# Mutating a minibinder against a bacterial DUF86 domain-containing protein

The target, a bacterial DUF86 domain-containing protein: MNERAKALLFDVLESARGIHGWCANRSFHDYEADRQFRRAVEREFEIMGEALNRLAAVDAATASRIPELPRIVGFRNRIIHGYDTLDDATVWGVIEGHLPSLLSQVERLMAQYPQDALGDTPPGPRRT

The starting design, a helical minibinder of 90 residues: MSEKEREFEFYARQYKILSKKLRIIVEGEGPDVKLTDEELEAFLETYSAITSLYKALEASGKYPQELVEKTENLTFALGFYANQLKKLAQ

Here is the predicted structure of the unmutated complex.
């Protein structure tokens, strides 16, 4: 796995952990009621999905070891390019049903490169 | 409209009807509001049918990407409500 792939995986990990942490402390009702919270979650999915999409382009072998990748990338595309507002239940369904698996898959991959986990702070571009 | 598009539209409409009550059940009307047996059966059928439809669309690769994505989005929403109903049923 090259340095670029490591940086992209770090971006995925940060975004996934961010969403997980926010949602552990809030309910679906809170999500429906708080536009700023919805925008924050959507943005983190955009960042995470873009990083996964780029990973597939630069390191297909590593990307193939992330079974949730196509689902999250596809979901990110719908956030960015959809005219219709996503159903909040759809977003929460991804958070509950697929995000933990993605997080676990990425954590396993990152564990194979322990020297990069502590000392390498990738500058990876964040997208809005 | 293809047969798969008609199937999607039928179950998407069933979801829209069911989600109105499901949202009330999950969000703030408290434990007094419940699905009838008929409504629960309709929910489970919708979830099963949309999941099967998504798998068929994905495996085929011959259908418009928009239909595939809409169907997958519906599996996520149905999965959320299935989880919530399981939590409330304990």
């Amino acid at each position: 796995m090259n340095e670029r792939a490591k940086a992209l995986l770090f971006d995925v990990l940060e975004s996934a952990r961010g969403i997980h942490g926010w949602c552990a402390n809030r309910s679906f009702h809170d999500y429906e009621a708080d536009r700023q919270f919805r925008r924050a979650v959507e943005r983190e999915f955009e960042i995470m999905g873009e990083a996964l999409n780029r990973l597939a382009a630069v390191d297909a072998a590593t990307a193939s070891r992330i079974p949730e990748l196509p689902r999250i990338v596809g979901f990110r595309n719908r956030i960015i390019h959809g005219y219709d507002t996503l159903d909040d239940a759809t977003v929460w369904g991804v958070i509950e049903g697929h995000l933990p698996s993605l997080l676990s898959q990425v954590e396993r991959l990152m564990a194979q490169y322990p020297q990069d986990a502590l000392g390498d702070t990738p500058p990876g571009p964040r997208r809005t | 409209m293809s047969e798969k598009e008609r199937e999607f539209e039928f179950y998407a409409r069933q979801y829209k009807i069911l989600s109105k009550k499901l949202r009330i059940i999950v969000e703030g009307e408290g434990p007094d509001v419940k699905l009838t047996d008929e409504e629960l059966e309709a929910f489970l059928e919708t979830y099963s049918a949309i999941t099967s439809l998504y798998k068929a669309l994905e495996a085929s690769g011959k259908y418009p990407q928009e239909l595939v994505e809409k169907t997958e989005n519906l599996t996520f929403a149905l999965g959320f409500y299935a989880n919530q109903l399981k939590k409330l049923a304990q």

The site on the target was mostly helical. It combined a largely nonpolar patch (Phe28, Ala89, Thr90, Trp92 and Val94) with the basic Arg71 and Arg78 and the acidic Glu32, Asp87 and Glu96. The binder's third helix lay across the patch and the arginines, while its first helix reached the target's Phe28, His29, Glu32 and Asp87.

Every structure and outcome here was computed, and none was measured. Each design was made from, and compared with, the best so far, called the incumbent.

## Design 1: aspartate in place of Glu72

Aspartate in place of Glu72, on the binder's third helix, left predicted affinity about level. The shorter acid kept both salt bridges, to the target's Arg71 and Arg78, so either length apparently sufficed. The binder's Tyr54 and Thr75 also picked up contacts with Arg71, but the starting design remained the incumbent.

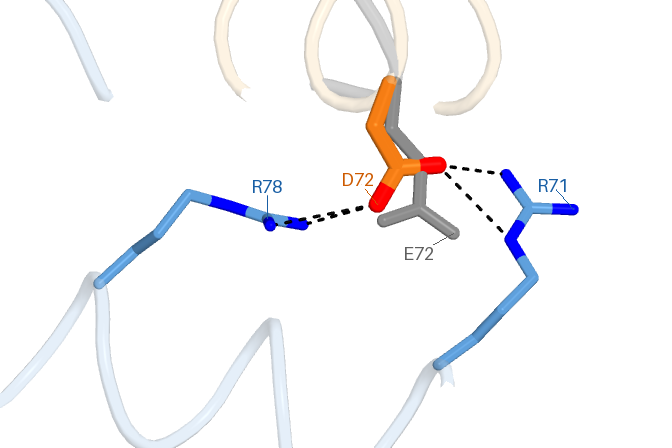
Binder Glu72 (old side chain, gray) and aspartate (new, orange), with target Arg71 and Arg78 (blue). These views use one predicted model apiece and draw its polar contacts as dashes; some don't hold up in repeat predictions, and the text doesn't count them.

## Design 2: methionine in place of Phe76

Methionine in place of Phe76 brought a predicted loss. On the third helix, the ring had rested against the target's Arg71, Phe75, Thr90, Val94 and His98. The variant could not be placed reliably; perhaps flexible methionine gave up that packing without offering anything in return.

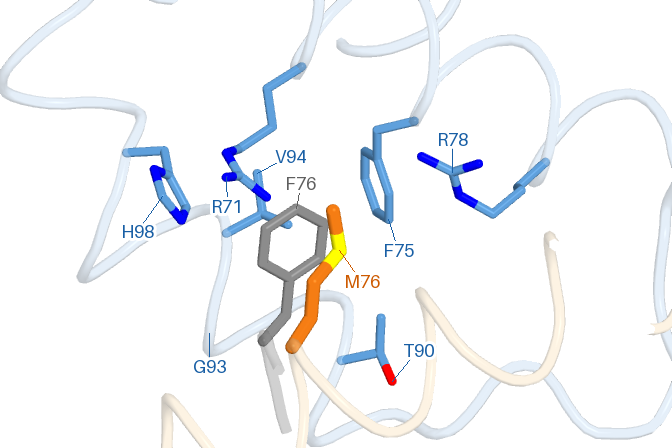
Methionine in place of binder Phe76, among target residues including Arg71, Phe75, Thr90 and Val94.

## Design 3: asparagine in place of Glu27

With asparagine in place of Glu27, the modelled interaction got much stronger. This first-helix glutamate had touched the target's Phe28 and His29, but its charge sat close to that of the target's Glu32. Asparagine kept the hydrogen bond to the His29 backbone and added one to Glu32, probably turning repulsion into attraction. This design became the incumbent.

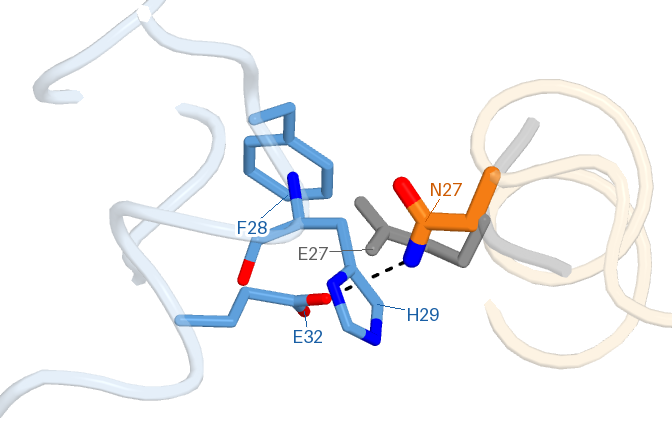
Asparagine in place of binder Glu27, beside target Phe28, His29 and Glu32.

## Design 4: isoleucine in place of Ala77

Predicted affinity fell sharply with isoleucine in place of Ala77. The alanine, on the third helix, had sat against the target's Ala89 and Thr90. No dependable arrangement emerged for the variant, but a bulky, branched side chain plausibly cannot fit where the helices approach so closely.

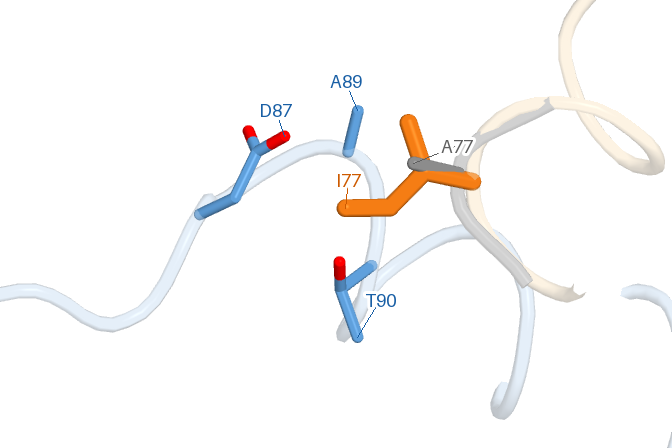
Isoleucine in place of binder Ala77, overlaid on the earlier pose with target Asp87, Ala89 and Thr90.

## Design 5: aspartate in place of Phe80

Aspartate in place of Phe80 was predicted to weaken binding greatly. This third-helix ring had nestled among the target's Phe28, Ala89, Trp92, Gly93 and Glu96. The new contacts were uncertain, though a small acid would be expected to lose nonpolar packing and bring a like charge toward Glu96.

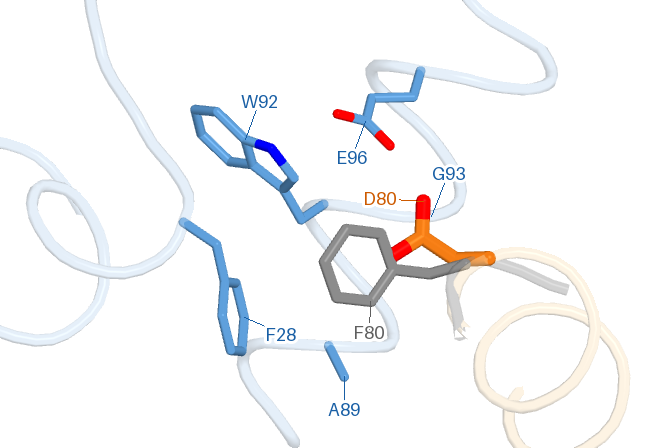
Aspartate in place of binder Phe80, overlaid on the earlier pose near target Phe28, Trp92 and Glu96.

## Design 6: leucine in place of Phe80

Leucine in place of Phe80 gave a large predicted loss, and the binder's placement was again unresolved. Leucine is nonpolar, so hydrophobicity alone seemed insufficient. The target's Phe28 and Trp92 may need a broad, flat ring as their partner.

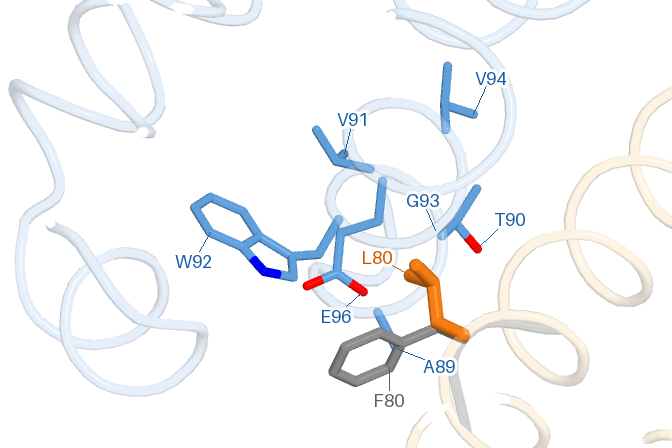
Leucine in place of binder Phe80, superimposed on the earlier pose near target Ala89, Trp92, Gly93 and Glu96.

## Design 7: phenylalanine in place of Tyr54

Phenylalanine in place of Tyr54 produced a predicted gain. On the second helix, tyrosine had made no consistent contact with the target, and phenylalanine, which lacks only the hydroxyl, just grazed the target's Arg71. So faint a contact does not explain the gain. The mutation joined Asn27 in the new incumbent.

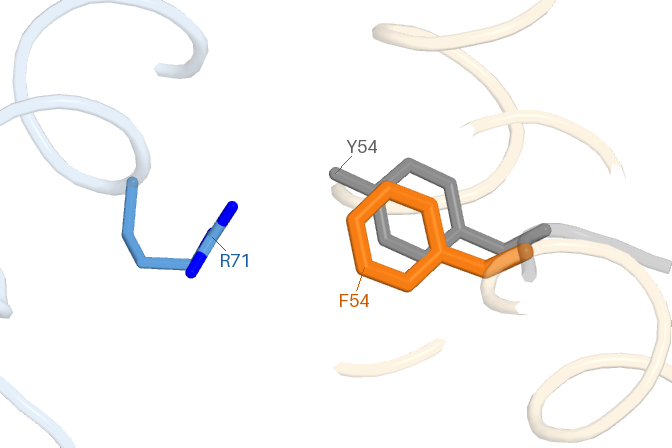
Phenylalanine in place of binder Tyr54, with target Arg71.

## Design 8: leucine in place of Phe80, alongside Phe54

On the new incumbent, leucine in place of Phe80 made the modelled interaction much weaker. The ring had still been lying against the target's Phe28, Ala89, Trp92 and Glu96, and without it no trustworthy complex emerged. The binder's Phe54 evidently did not relieve that dependence.

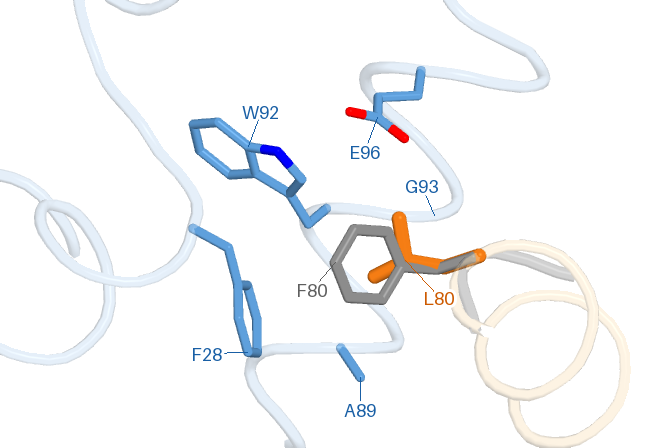
Leucine in place of binder Phe80, laid onto the earlier pose with target Phe28, Ala89, Trp92 and Glu96.

## Design 9: tyrosine in place of Asn73

Predicted affinity fell with tyrosine in place of Asn73, on the third helix. Both residues touched the target's Phe75, Arg78 and Thr90, but a backbone hydrogen bond with Thr90 gave way to a bond to the Phe75 backbone. The binder's Glu69 also lost hold of the target's Gly74 and Asn77, suggesting that the larger side chain disturbed its surroundings.

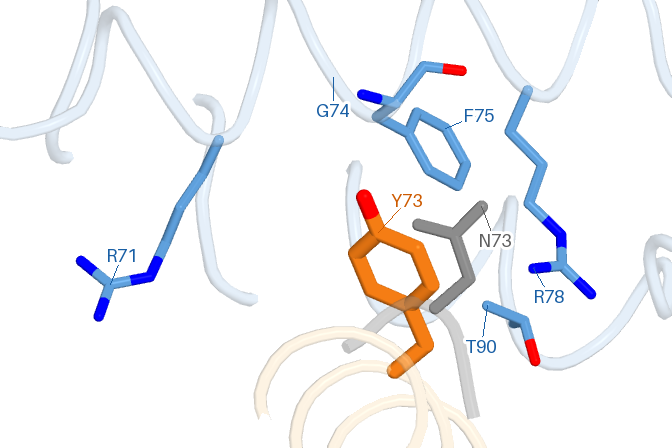
Tyrosine in place of binder Asn73, near target Gly74, Phe75, Arg78 and Thr90.

## Design 10: aspartate in place of Asn73

Aspartate in place of Asn73 made little difference to predicted affinity. It kept the Thr90 contacts on the target and formed a salt bridge with Arg78, while the binder's Asn83 gained a hydrogen bond to the target's Glu96. Lost contacts with the target's Gly74, Phe75 and Asn77 may have offset these additions. The incumbent stayed.

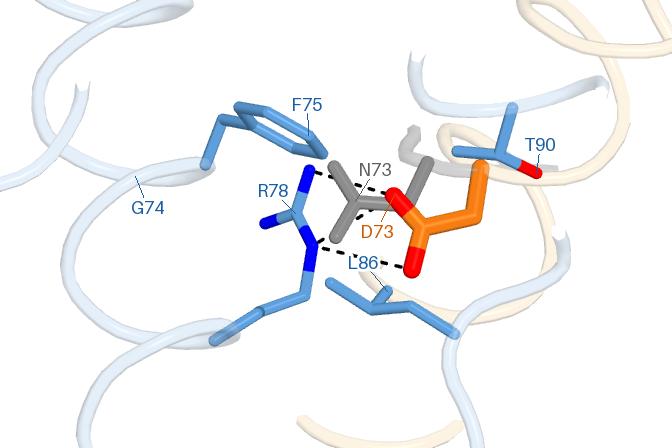
Aspartate in place of binder Asn73, beside target Phe75, Arg78, Leu86 and Thr90.

## Design 11: aspartate in place of Glu69

The modelled interaction was essentially unchanged by aspartate in place of Glu69, which was not kept. From the third helix, glutamate had reached the target's Gly74, Asn77 and Arg78, whereas aspartate touched only Arg78. The binder's Glu29 also came near the like-charged Glu32 of the target. The lost contacts, including a hydrogen bond to Asn77, seemed to matter little.

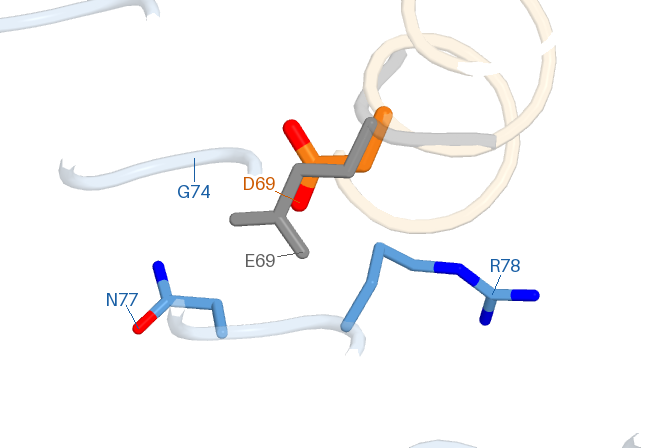
Aspartate in place of binder Glu69, with target Gly74, Asn77 and Arg78.

## Design 12: leucine in place of Arg23

Leucine in place of Arg23 caused a steep predicted loss. The first-helix arginine had formed a salt bridge with the target's Glu32; leucine merely leaned on that residue and Phe28. Elsewhere, the binder's Tyr15 and Glu69 lost contacts, while its Glu72 and Asn73 gained bonds to the target's Arg78. The missing charge pair was the likeliest cause.

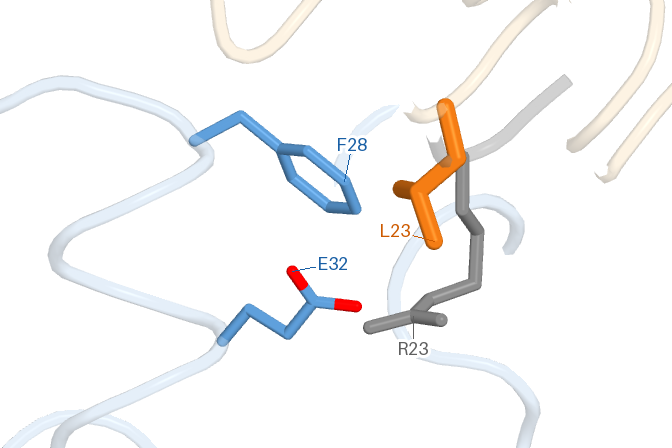
Leucine in place of binder Arg23, next to target Phe28 and Glu32.

## Design 13: lysine in place of Asn27

Lysine in place of Asn27 was predicted to weaken binding severely. Asparagine had packed against the target's His29 and hydrogen-bonded to Glu32, but lysine only brushed them, and the binder's Tyr15 and Asn73 lost contacts too. A short, well-placed amide apparently suited this spot better than a long side chain of complementary charge.

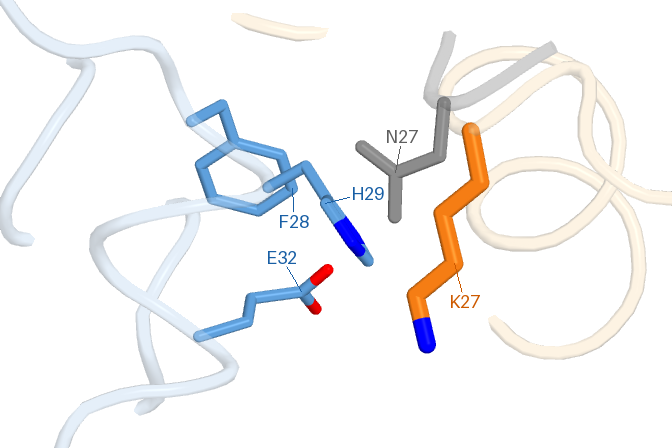
Lysine in place of binder Asn27, with target Phe28, His29 and Glu32.

## Design 14: aspartate in place of Phe76

Predicted affinity rose sharply with aspartate in place of Phe76. The acid gave up the ring's contacts with the target's Arg71, Phe75 and His98, but still touched Thr90 and Val94 and formed a salt bridge with Arg78. The binder's Glu69 moved from the target's Gly74 and Asn77 to its His81 and Tyr83, and the binder's Lys70 also met Tyr83.

Unlike methionine, aspartate offered a charge in exchange for lost packing, which may explain the gain together with the shifted contacts. This design became the incumbent.

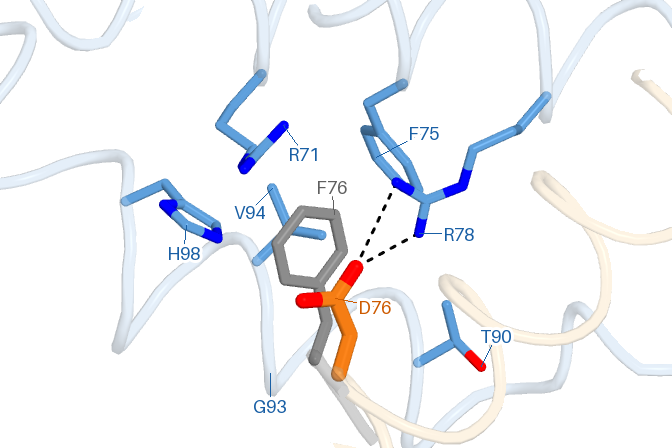
Aspartate in place of binder Phe76, among target residues including Arg71, Arg78, Thr90 and Val94.

## Design 15: histidine in place of Lys87

Histidine in place of Lys87 brought neither a clear predicted gain nor a loss. Near the end of the third helix, lysine had only skimmed the target's Glu96, and histidine made no lasting contact. Little seemed to be at stake here, and the incumbent stood.

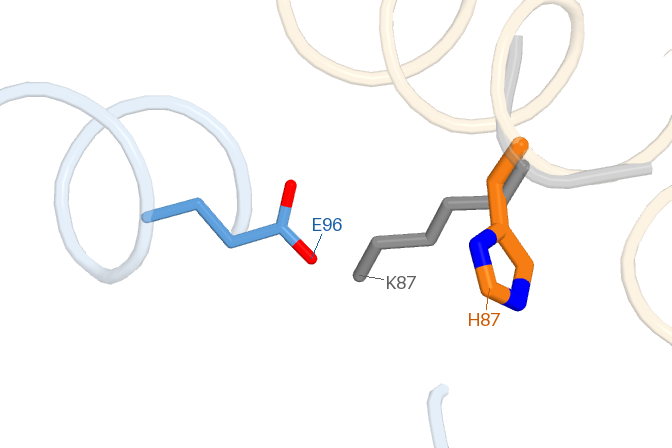
Histidine in place of binder Lys87, with target Glu96.

## Design 16: aspartate in place of Asn73, alongside Asp76

With Asp76 present in the binder, aspartate in place of Asn73 made the modelled interaction weaker. Asparagine had been hydrogen-bonding to the target's Arg78 and Thr85 and touching Leu86. Aspartate formed salt bridges with the target's Arg71 and Arg78 but let go of those two loop residues. Arg71 also met the binder's Glu72 and Asp76 while leaving its Phe54 and Glu58.

The mutation had been neutral earlier, so its cost probably reflected contacts that had formed since.

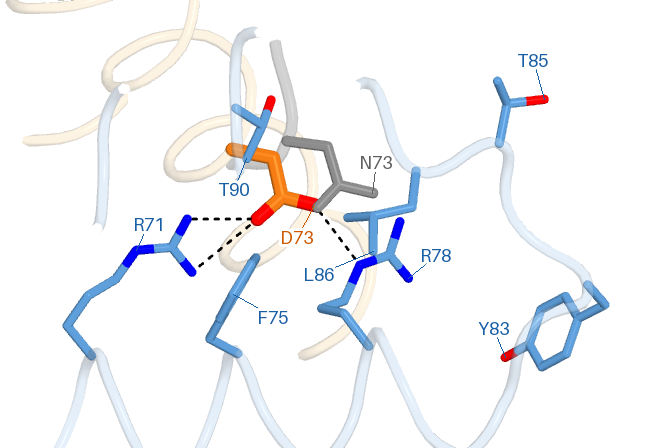
Aspartate in place of binder Asn73, near target Arg71, Arg78, Thr85 and Leu86.

## The final design

The best was design 14, a large predicted gain over the start. It carried asparagine in place of Glu27, phenylalanine in place of Tyr54 and aspartate in place of Phe76.

Its sequence: MSEKEREFEFYARQYKILSKKLRIIVNGEGPDVKLTDEELEAFLETYSAITSLFKALEASGKYPQELVEKTENLTDALGFYANQLKKLAQ

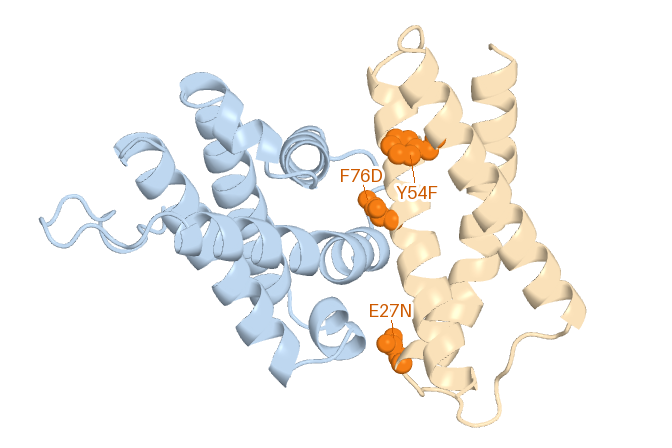
The whole final complex, with the target pale blue, the binder pale orange and the side chains that differ from the start as orange spheres.

## What this target wants from a binder

On the binder's third helix, the predictions favored an aromatic ring at position 80, against the target's Phe28 and Trp92, and a small residue at 77, against its Ala89. They preferred aspartate at 76, paired with the target's Arg78, and alongside it asparagine at 73, reaching the target's Thr85 loop.

On the first helix, they favored arginine at 23 and a short neutral amide at 27, both engaging the target's Glu32. Phenylalanine was preferred to tyrosine at 54, for unclear reasons. Shorter acids at 69 and 72 and histidine at 87 were tolerated where tried.

The predictions argued against leucine or aspartate at binder position 80, added bulk at 73 or 77, methionine at 76, leucine at 23, and glutamate or lysine at 27. They also disfavored an acid at 73 beside Asp76, even though it added salt bridges.